# A nanobody against bacterial ribosomal protein uL14

The starting design was a 118-residue nanobody (VHH) that lay across strands and loops of uL14, a protein of the bacterial large ribosomal subunit.

Target sequence: MIQRQSYLNVADNSGAKKVQMIGIPYALRQYVSVGDVVTVTVKEATPNGAAKKGKVYRAVVVRVAKELKRSDGSYIKFDDNAVILLNQYGESLGTRILGPIAREVRNRGFTKIASLAAEVV

Starting nanobody: QVQLVQSGGGLVQAGGSLRLSCAASVRISSIYVMGWYRQAPGKQRELVADIFSDGSTAYADSGKGRFTISRDNAKNTVYLQMNRLKPEDTAVYYCHALLDRRSPRTAWGQGTQVTVSS

The predicted pose of the binder on its target:
Amino acid sequence: MIQRQSYLNVADNSGAKKVQMIGIPYALRQYVSVGDVVTVTVKEATPNGAAKKGKVYRAVVVRVAKELKRSDGSYIKFDDNAVILLNQYGESLGTRILGPIAREVRNRGFTKIASLAAEVV
Amino acid sequence: QVQLVQSGGGLVQAGGSLRLSCAASVRISSIYVMGWYRQAPGKQRELVADIFSDGSTAYADSGKGRFTISRDNAKNTVYLQMNRLKPEDTAVYYCHALLDRRSPRTAWGQGTQVTVSS
Repeated sequence: MIQRQSYLNVADNSGAKKVQMIGIPYALRQYVSVGDVVTVTVKEATPNGAAKKGKVYRAVVVRVAKELKRSDGSYIKFDDNAVILLNQYGESLGTRILGPIAREVRNRGFTKIASLAAEVV
Repeated sequence: QVQLVQSGGGLVQAGGSLRLSCAASVRISSIYVMGWYRQAPGKQRELVADIFSDGSTAYADSGKGRFTISRDNAKNTVYLQMNRLKPEDTAVYYCHALLDRRSPRTAWGQGTQVTVSS
């Protein structure tokens, strides 16, 4: 379950290692899901990466640990909660996606991000 | 296409205040998140503050406690109130909208210069 102030993994190679969610709509504050755009602050980052510690970014949720029910009646869940940081153009700040991402991210319109992932599940 | 028209800005002494405005060509209650970015010479454009469609907000540390993002739905306008301005706040400020929560459809304002003299 992802809430405001939750810590999230970063599924890109932007250099951000740990982020904290600081902004979401009130309607989503208890149940953020894949494909949602949130506001995060970078808590840990590599020294020379594109993402900078202490800076704030918009990010899209690409994995959640809570079960997602799909229209065919199946469920999926991931081992972690993870986001991709967005640049000023709404594209991935990094150049690579690390690990799998939910199919719902592509289906909800983040096709450029999905194209960078080796596995869309 | 959504248009964002900015106003406000200018030259101000350190310790002063400015309010930036950003008027949208559509109802802002239908825009997922609007926010303010700034770009100082030679630096990356950085997010300063966000306001979501339901009025919830988030702030970068650099302006926290000094900057307030707000909106007036009747005027289709988002504001950035900047108090206790410092020379380090000198930048071009851009209004930005992400139209849908699940799409990279965006709009930018034209930018406005804020200059804080010591």

Numbering runs sequentially along each chain and follows no antibody scheme. All structures and effects described here were computed, and none was measured.

The nanobody's CDR1 rested on target P25, V37 and R58. CDR2 followed the target from I22 to Y26 and also reached T39 and R58, while CDR3 extended from target D36 and V37 to the R108–F110 loop. The framework joined in, with E46 paired to target K55, L47 against target V56 and Y57, and R45 and W108 against target Q88.

Each design was made from, and compared with, the best one so far, called the reference. Edits always name nanobody residues.

## Y32F

With Y32F in CDR1, predicted affinity fell. Tyrosine had leaned on target P25 and V37 and hydrogen-bonded to the V37 backbone. Phenylalanine preserved the packing but lost the bond, suggesting that the hydroxyl helped fasten the ring to the target.

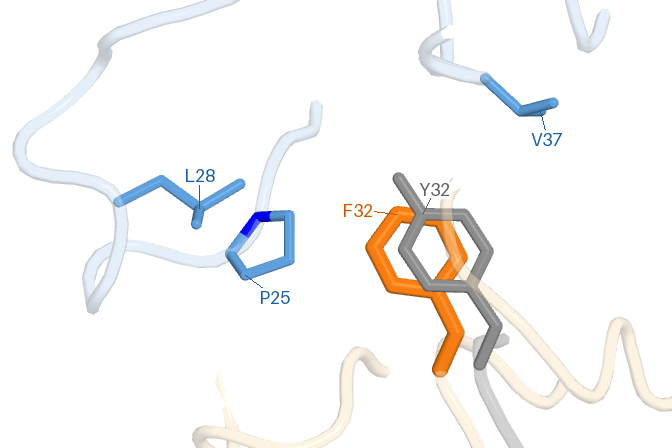
Y32F beside target P25, L28 and V37, with the old side chain gray, the new one orange and target residues blue. Here and below, any dashes link polar atoms that lie close in one sampled model; the discussion ignores those that don't recur across predictions.

## V33Y

The CDR1 edit V33Y scored far below the reference. Valine had rested against target R58. Tyrosine kept that contact, reached target V37 and V38, and bonded to the backbone at G23, V37 and T39. However, nanobody L47, S56 and A58 lost their packing against target Y57, Y26 and T39, respectively. The large ring probably made room for itself at its neighbors' expense.

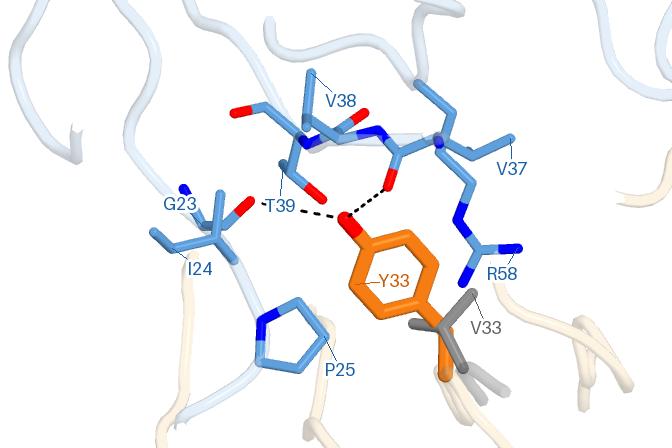
V33Y among target G23–P25, V37–T39 and R58.

## F52M

F52M, in CDR2, ranked worse. Phenylalanine had covered target G23, I24 and P25, whereas methionine missed I24. Nanobody S56 also lost its hold on target I24 and Y26, and A58 came away from target T39. A flexible chain seemed to support the loop less well than a broad, rigid ring.

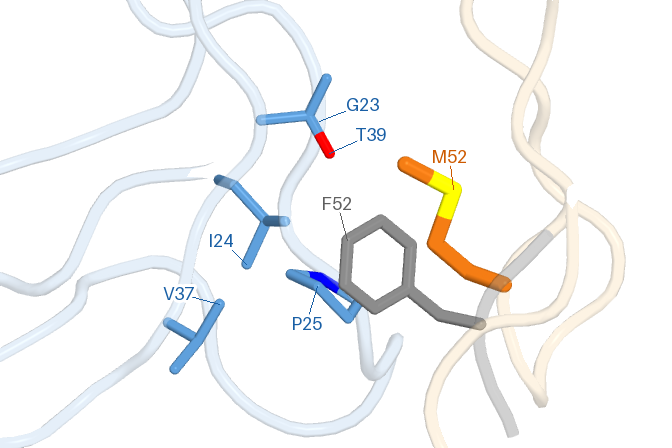
F52M near target G23–P25, V37 and T39.

## A58H

Computed binding went down sharply with A58H in CDR2. Alanine had fitted against target I22 and T39. Histidine traded T39 for G23 and bonded to the I22 backbone, and nanobody W108 gained a bond to the target Q88 backbone. But nanobody Y32, L47 and S56 lost contacts with target V37, Y57 and I24, respectively, as though the added bulk had shifted the whole binder.

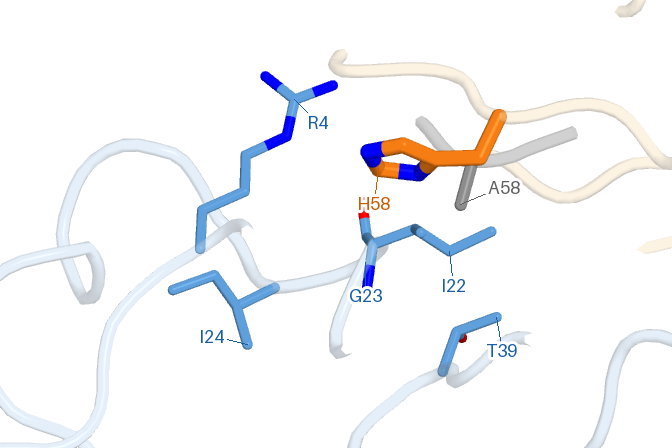
A58H near target R4, I22–I24 and T39.

## D50H and Y59W

Together, the CDR2 edits D50H and Y59W ranked far worse. Histidine retained aspartate's hydrogen bond to target T39 but gave up the salt bridge to target R58. Position 59 was marginal to the interface before and after, while nanobody L47, S56 and A58 each lost contact with part of the target. The missing charge pair was a plausible cause, although the edits were not separated.

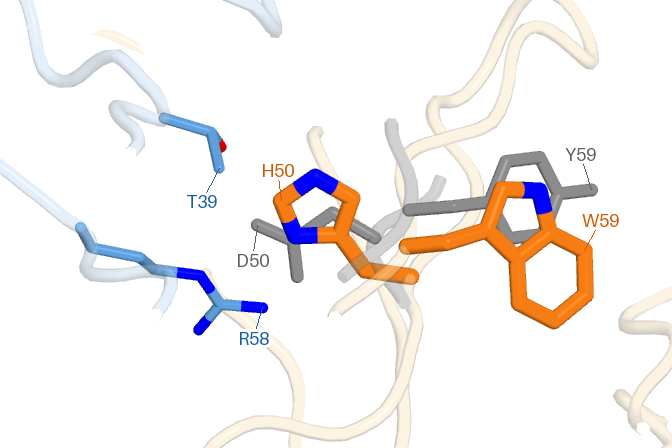
D50H and Y59W, shown with target T39 and R58.

## S56G

S56G, in CDR2, left predicted affinity about the same. Serine had bonded to the target I24 backbone and rested on Y26, and glycine only grazed both. These contacts apparently contributed little on balance, and the reference was kept.

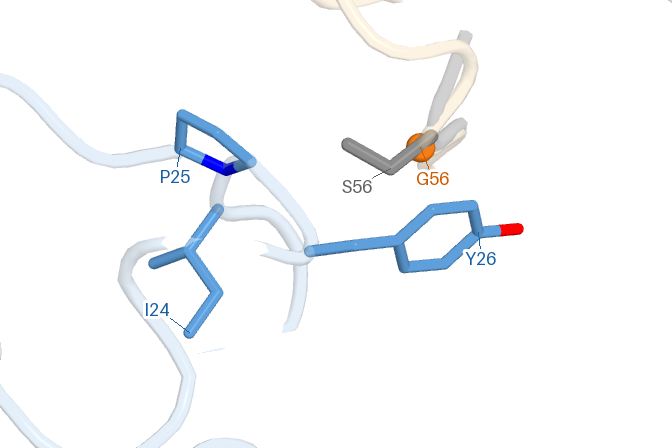
S56G beside target I24, P25 and Y26.

## F52V

F52V scored far below the reference. Where phenylalanine had spanned target G23 to P25, valine scarcely reached the surface, and nanobody S56 and A58 again lost packing against target Y26 and T39. Taken with methionine, this suggested that the patch needed a large, flat side chain as well as a nonpolar one.

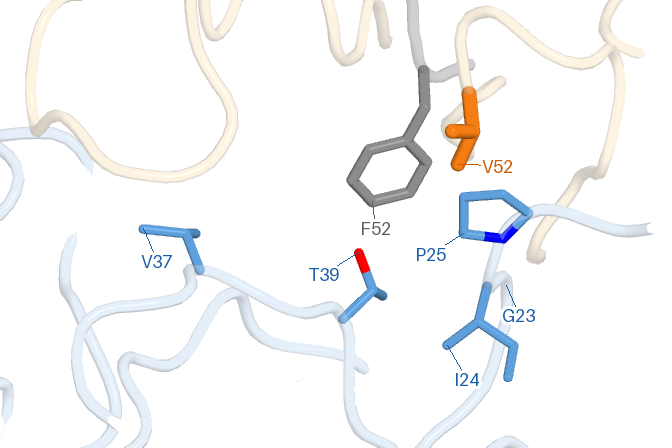
F52V near target G23–P25, V37 and T39.

## D50R and R101L

D50R in CDR2, combined with R101L in CDR3, was expected to hurt greatly. No reliable binding geometry emerged, so the new contacts could not be read. The edits removed the side chains that had formed salt bridges with target R58 and D36. Placing an arginine opposite target R58 could also have caused repulsion, but neither edit could be blamed alone.

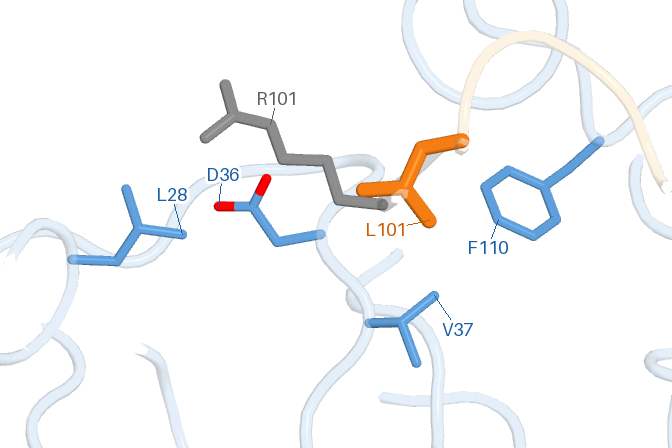
R101L, with the variant laid onto the earlier design's pose, near target L28, D36, V37 and F110.

## R101G and P104V

Computed binding went up with the CDR3 edits R101G and P104V, and this design became the reference. Arginine had touched target L28, formed a salt bridge with D36 and made a backbone bond with V37. Glycine surrendered these and bonded through its backbone to target R108. Valine kept proline's packing on target G109 and F110 and added a backbone-to-backbone bond with R108. Elsewhere, nanobody Y37 and F52 gained packing on target R58 and V38, while D54 left target P25.

Glycine allows unusual backbone angles, and valine has the amide hydrogen that proline lacks. Together they may have let CDR3 settle against the target loop, though their separate shares remained unknown.

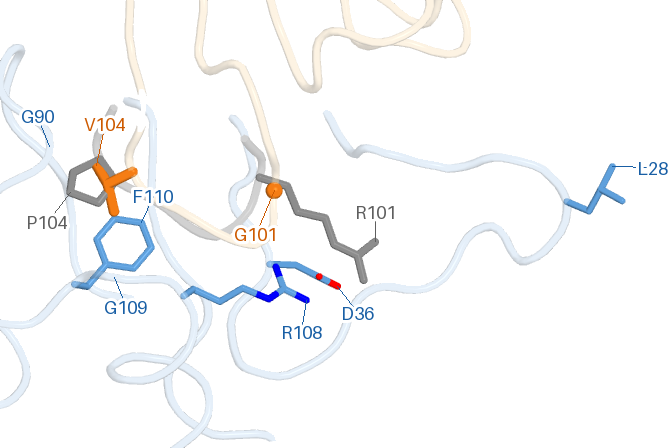
R101G and P104V with target L28, D36, G90 and R108–F110.

## Y59V and S103T

Y59V in CDR2 with S103T in CDR3 ranked level with the reference and was not retained. Before and after, position 59 only skimmed target I22, and position 103 only skimmed target R108. Nanobody D50 gained packing on target R58 as Y37 lost it. Both edited sites appeared peripheral.

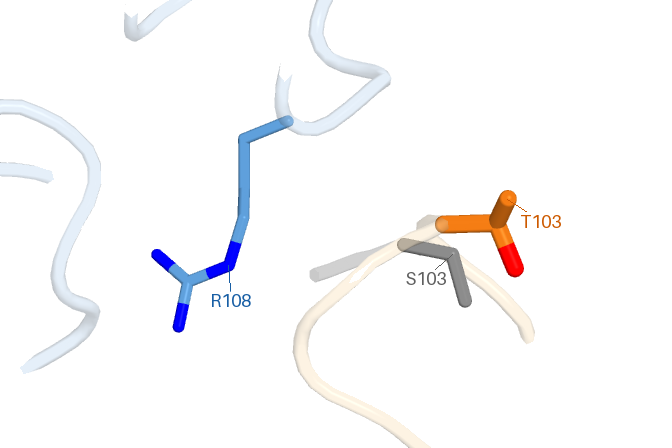
S103T beside target R108.

## Y32L and F52N

Predicted affinity fell steeply with Y32L in CDR1 and F52N in CDR2. The complex could not be modelled with confidence. The edits removed both rings flanking target P25, along with the hydroxyl that had bonded to the V37 backbone. The outcome agreed with earlier losses at each position but did not show which mattered more.

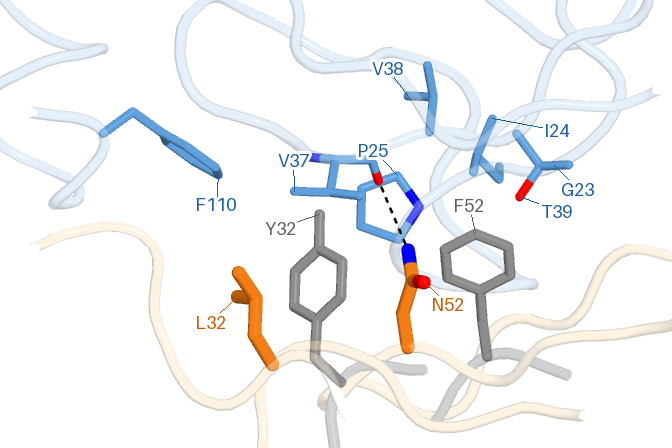
F52N and Y32L with target G23–P25, V37–T39 and F110.

## D50S

On its own, D50S ranked far worse, and the binder's placement became uncertain. Aspartate had engaged target T39 and R58. Serine can form hydrogen bonds, but it is shorter and uncharged. Every replacement at this position had removed the negative charge, and this single edit made the strongest case that pairing with target R58 anchored the interface.

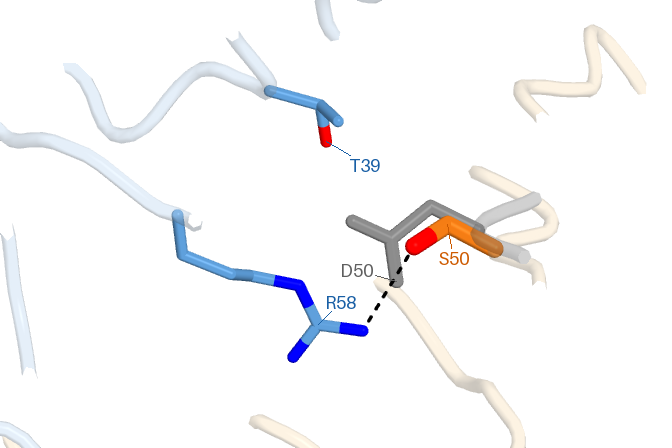
D50S beside target T39 and R58.

## D54G

The CDR2 edit D54G scored above the reference and was carried forward. Aspartate had rested against target Y26, whereas glycine merely brushed P25, Y26 and A27. Nanobody S56 gained packing on target I24, and V104 lost it on target G109. These contacts did not clearly explain the gain. Removing a charge with no partner may have lowered the cost of shedding water on binding.

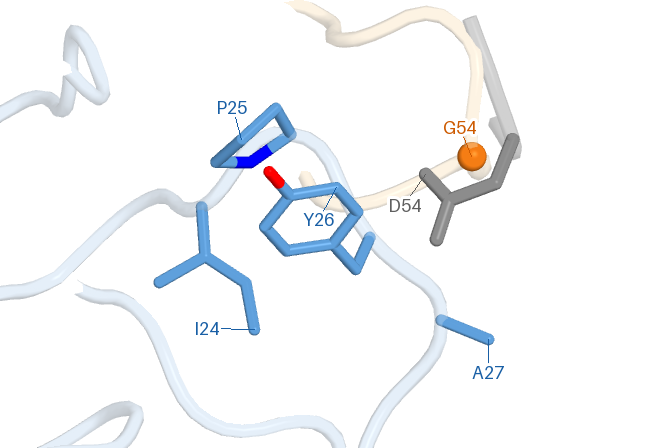
D54G beside target I24, P25, Y26 and A27.

## S56T and Y59G

Computed binding held steady with S56T and Y59G in CDR2, so the reference stood. Threonine kept serine's bond to the target I24 backbone but lost the packing there. Glycine, like tyrosine, lay at the fringe of target I22 and V56. New packing of nanobody Y37 on target Q88 and of D50 on target R58 brought no evident net benefit.

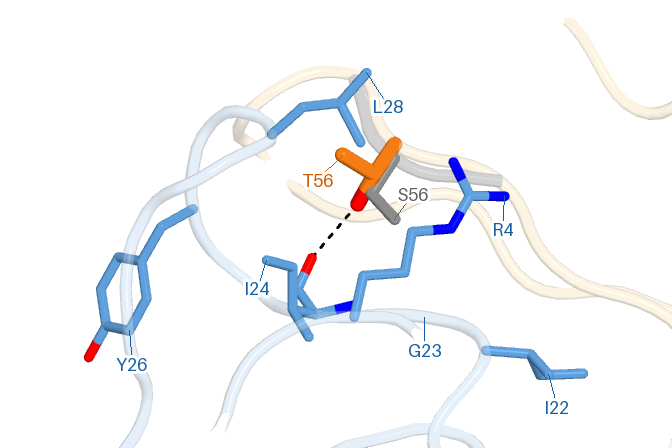
S56T near target R4, I22–I24, Y26 and L28.

## G54R and R102G

G54R in CDR2 with R102G in CDR3 scored about the same as the reference and was set aside. The new arginine lay against target P25 and Y26, while removing the old one gave up packing on target R108. Nanobody S56 also lost its packing on target I24. The edits may have offset each other, or each may have mattered little.

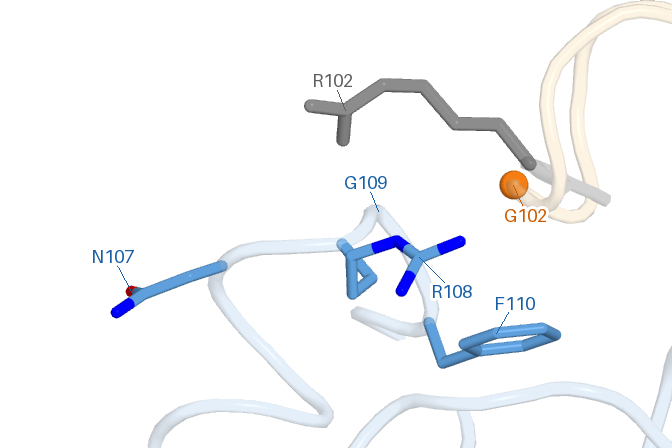
R102G beside target N107, R108, G109 and F110.

## D100L

Predicted affinity rose with D100L in CDR3, which became the reference. Aspartate had made no lasting contact, whereas leucine nestled against target V37, R108 and F110. Nanobody G101 gained a backbone bond with target G109, H96 bonded to the target Q88 backbone, and D50 packed against target R58. These gains apparently outweighed the packing that nanobody S56 and R102 lost on target I24 and R108. Leucine probably suited a nonpolar patch formed by the valine, the phenyl ring and the arginine's hydrocarbon stem.

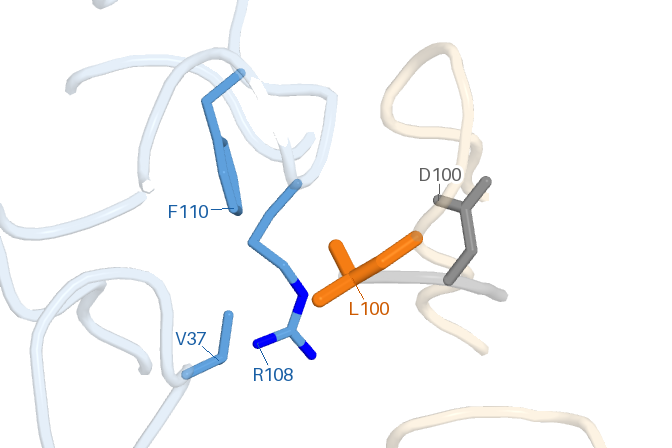
D100L, with the old binder laid onto the new pose, near target V37, R108 and F110.

## The final design

The best design carried D54G, D100L, R101G and P104V. It ranked far better than the start, and its interface was predicted with confidence.

Final nanobody: QVQLVQSGGGLVQAGGSLRLSCAASVRISSIYVMGWYRQAPGKQRELVADIFSGGSTAYADSGKGRFTISRDNAKNTVYLQMNRLKPEDTAVYYCHALLLGRSVRTAWGQGTQVTVSS

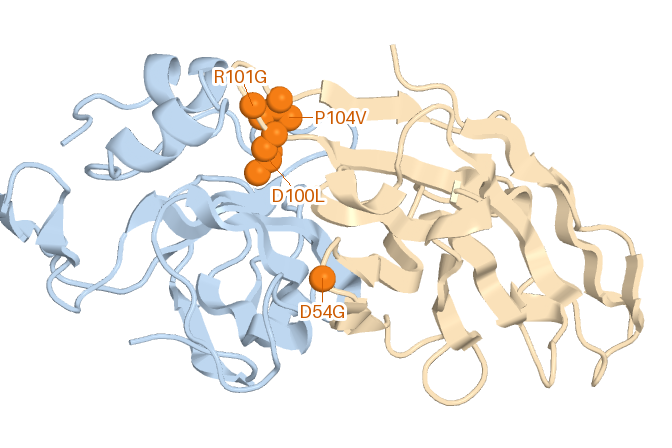
The final complex, with the target pale blue, the binder pale orange and side chains that differ from the start as orange spheres.

## What this target wants from a binder

The predictions favored an aspartate at nanobody position 50, facing target R58 and T39, and aromatic rings around target P25. These were phenylalanine at 52 and tyrosine at 32, the latter bonded to the target V37 backbone. Small side chains were preferred at 33 and 58. The framework contacts of E46, L47 and W108 persisted, but those positions were never varied.

In CDR3, the predictions favored leucine at 100 against target V37, R108 and F110, and the pairing of G101 with V104, which made backbone bonds to the target R108–G109 segment. Glycine was preferred to aspartate at 54, while positions 56, 59, 102 and 103 appeared more tolerant, mostly on the evidence of paired edits.

The changes predicted to hurt were removing the charge at 50, giving up either ring or the tyrosine hydroxyl, and adding bulk at 33 or 58, where new local contacts came with losses elsewhere in the interface.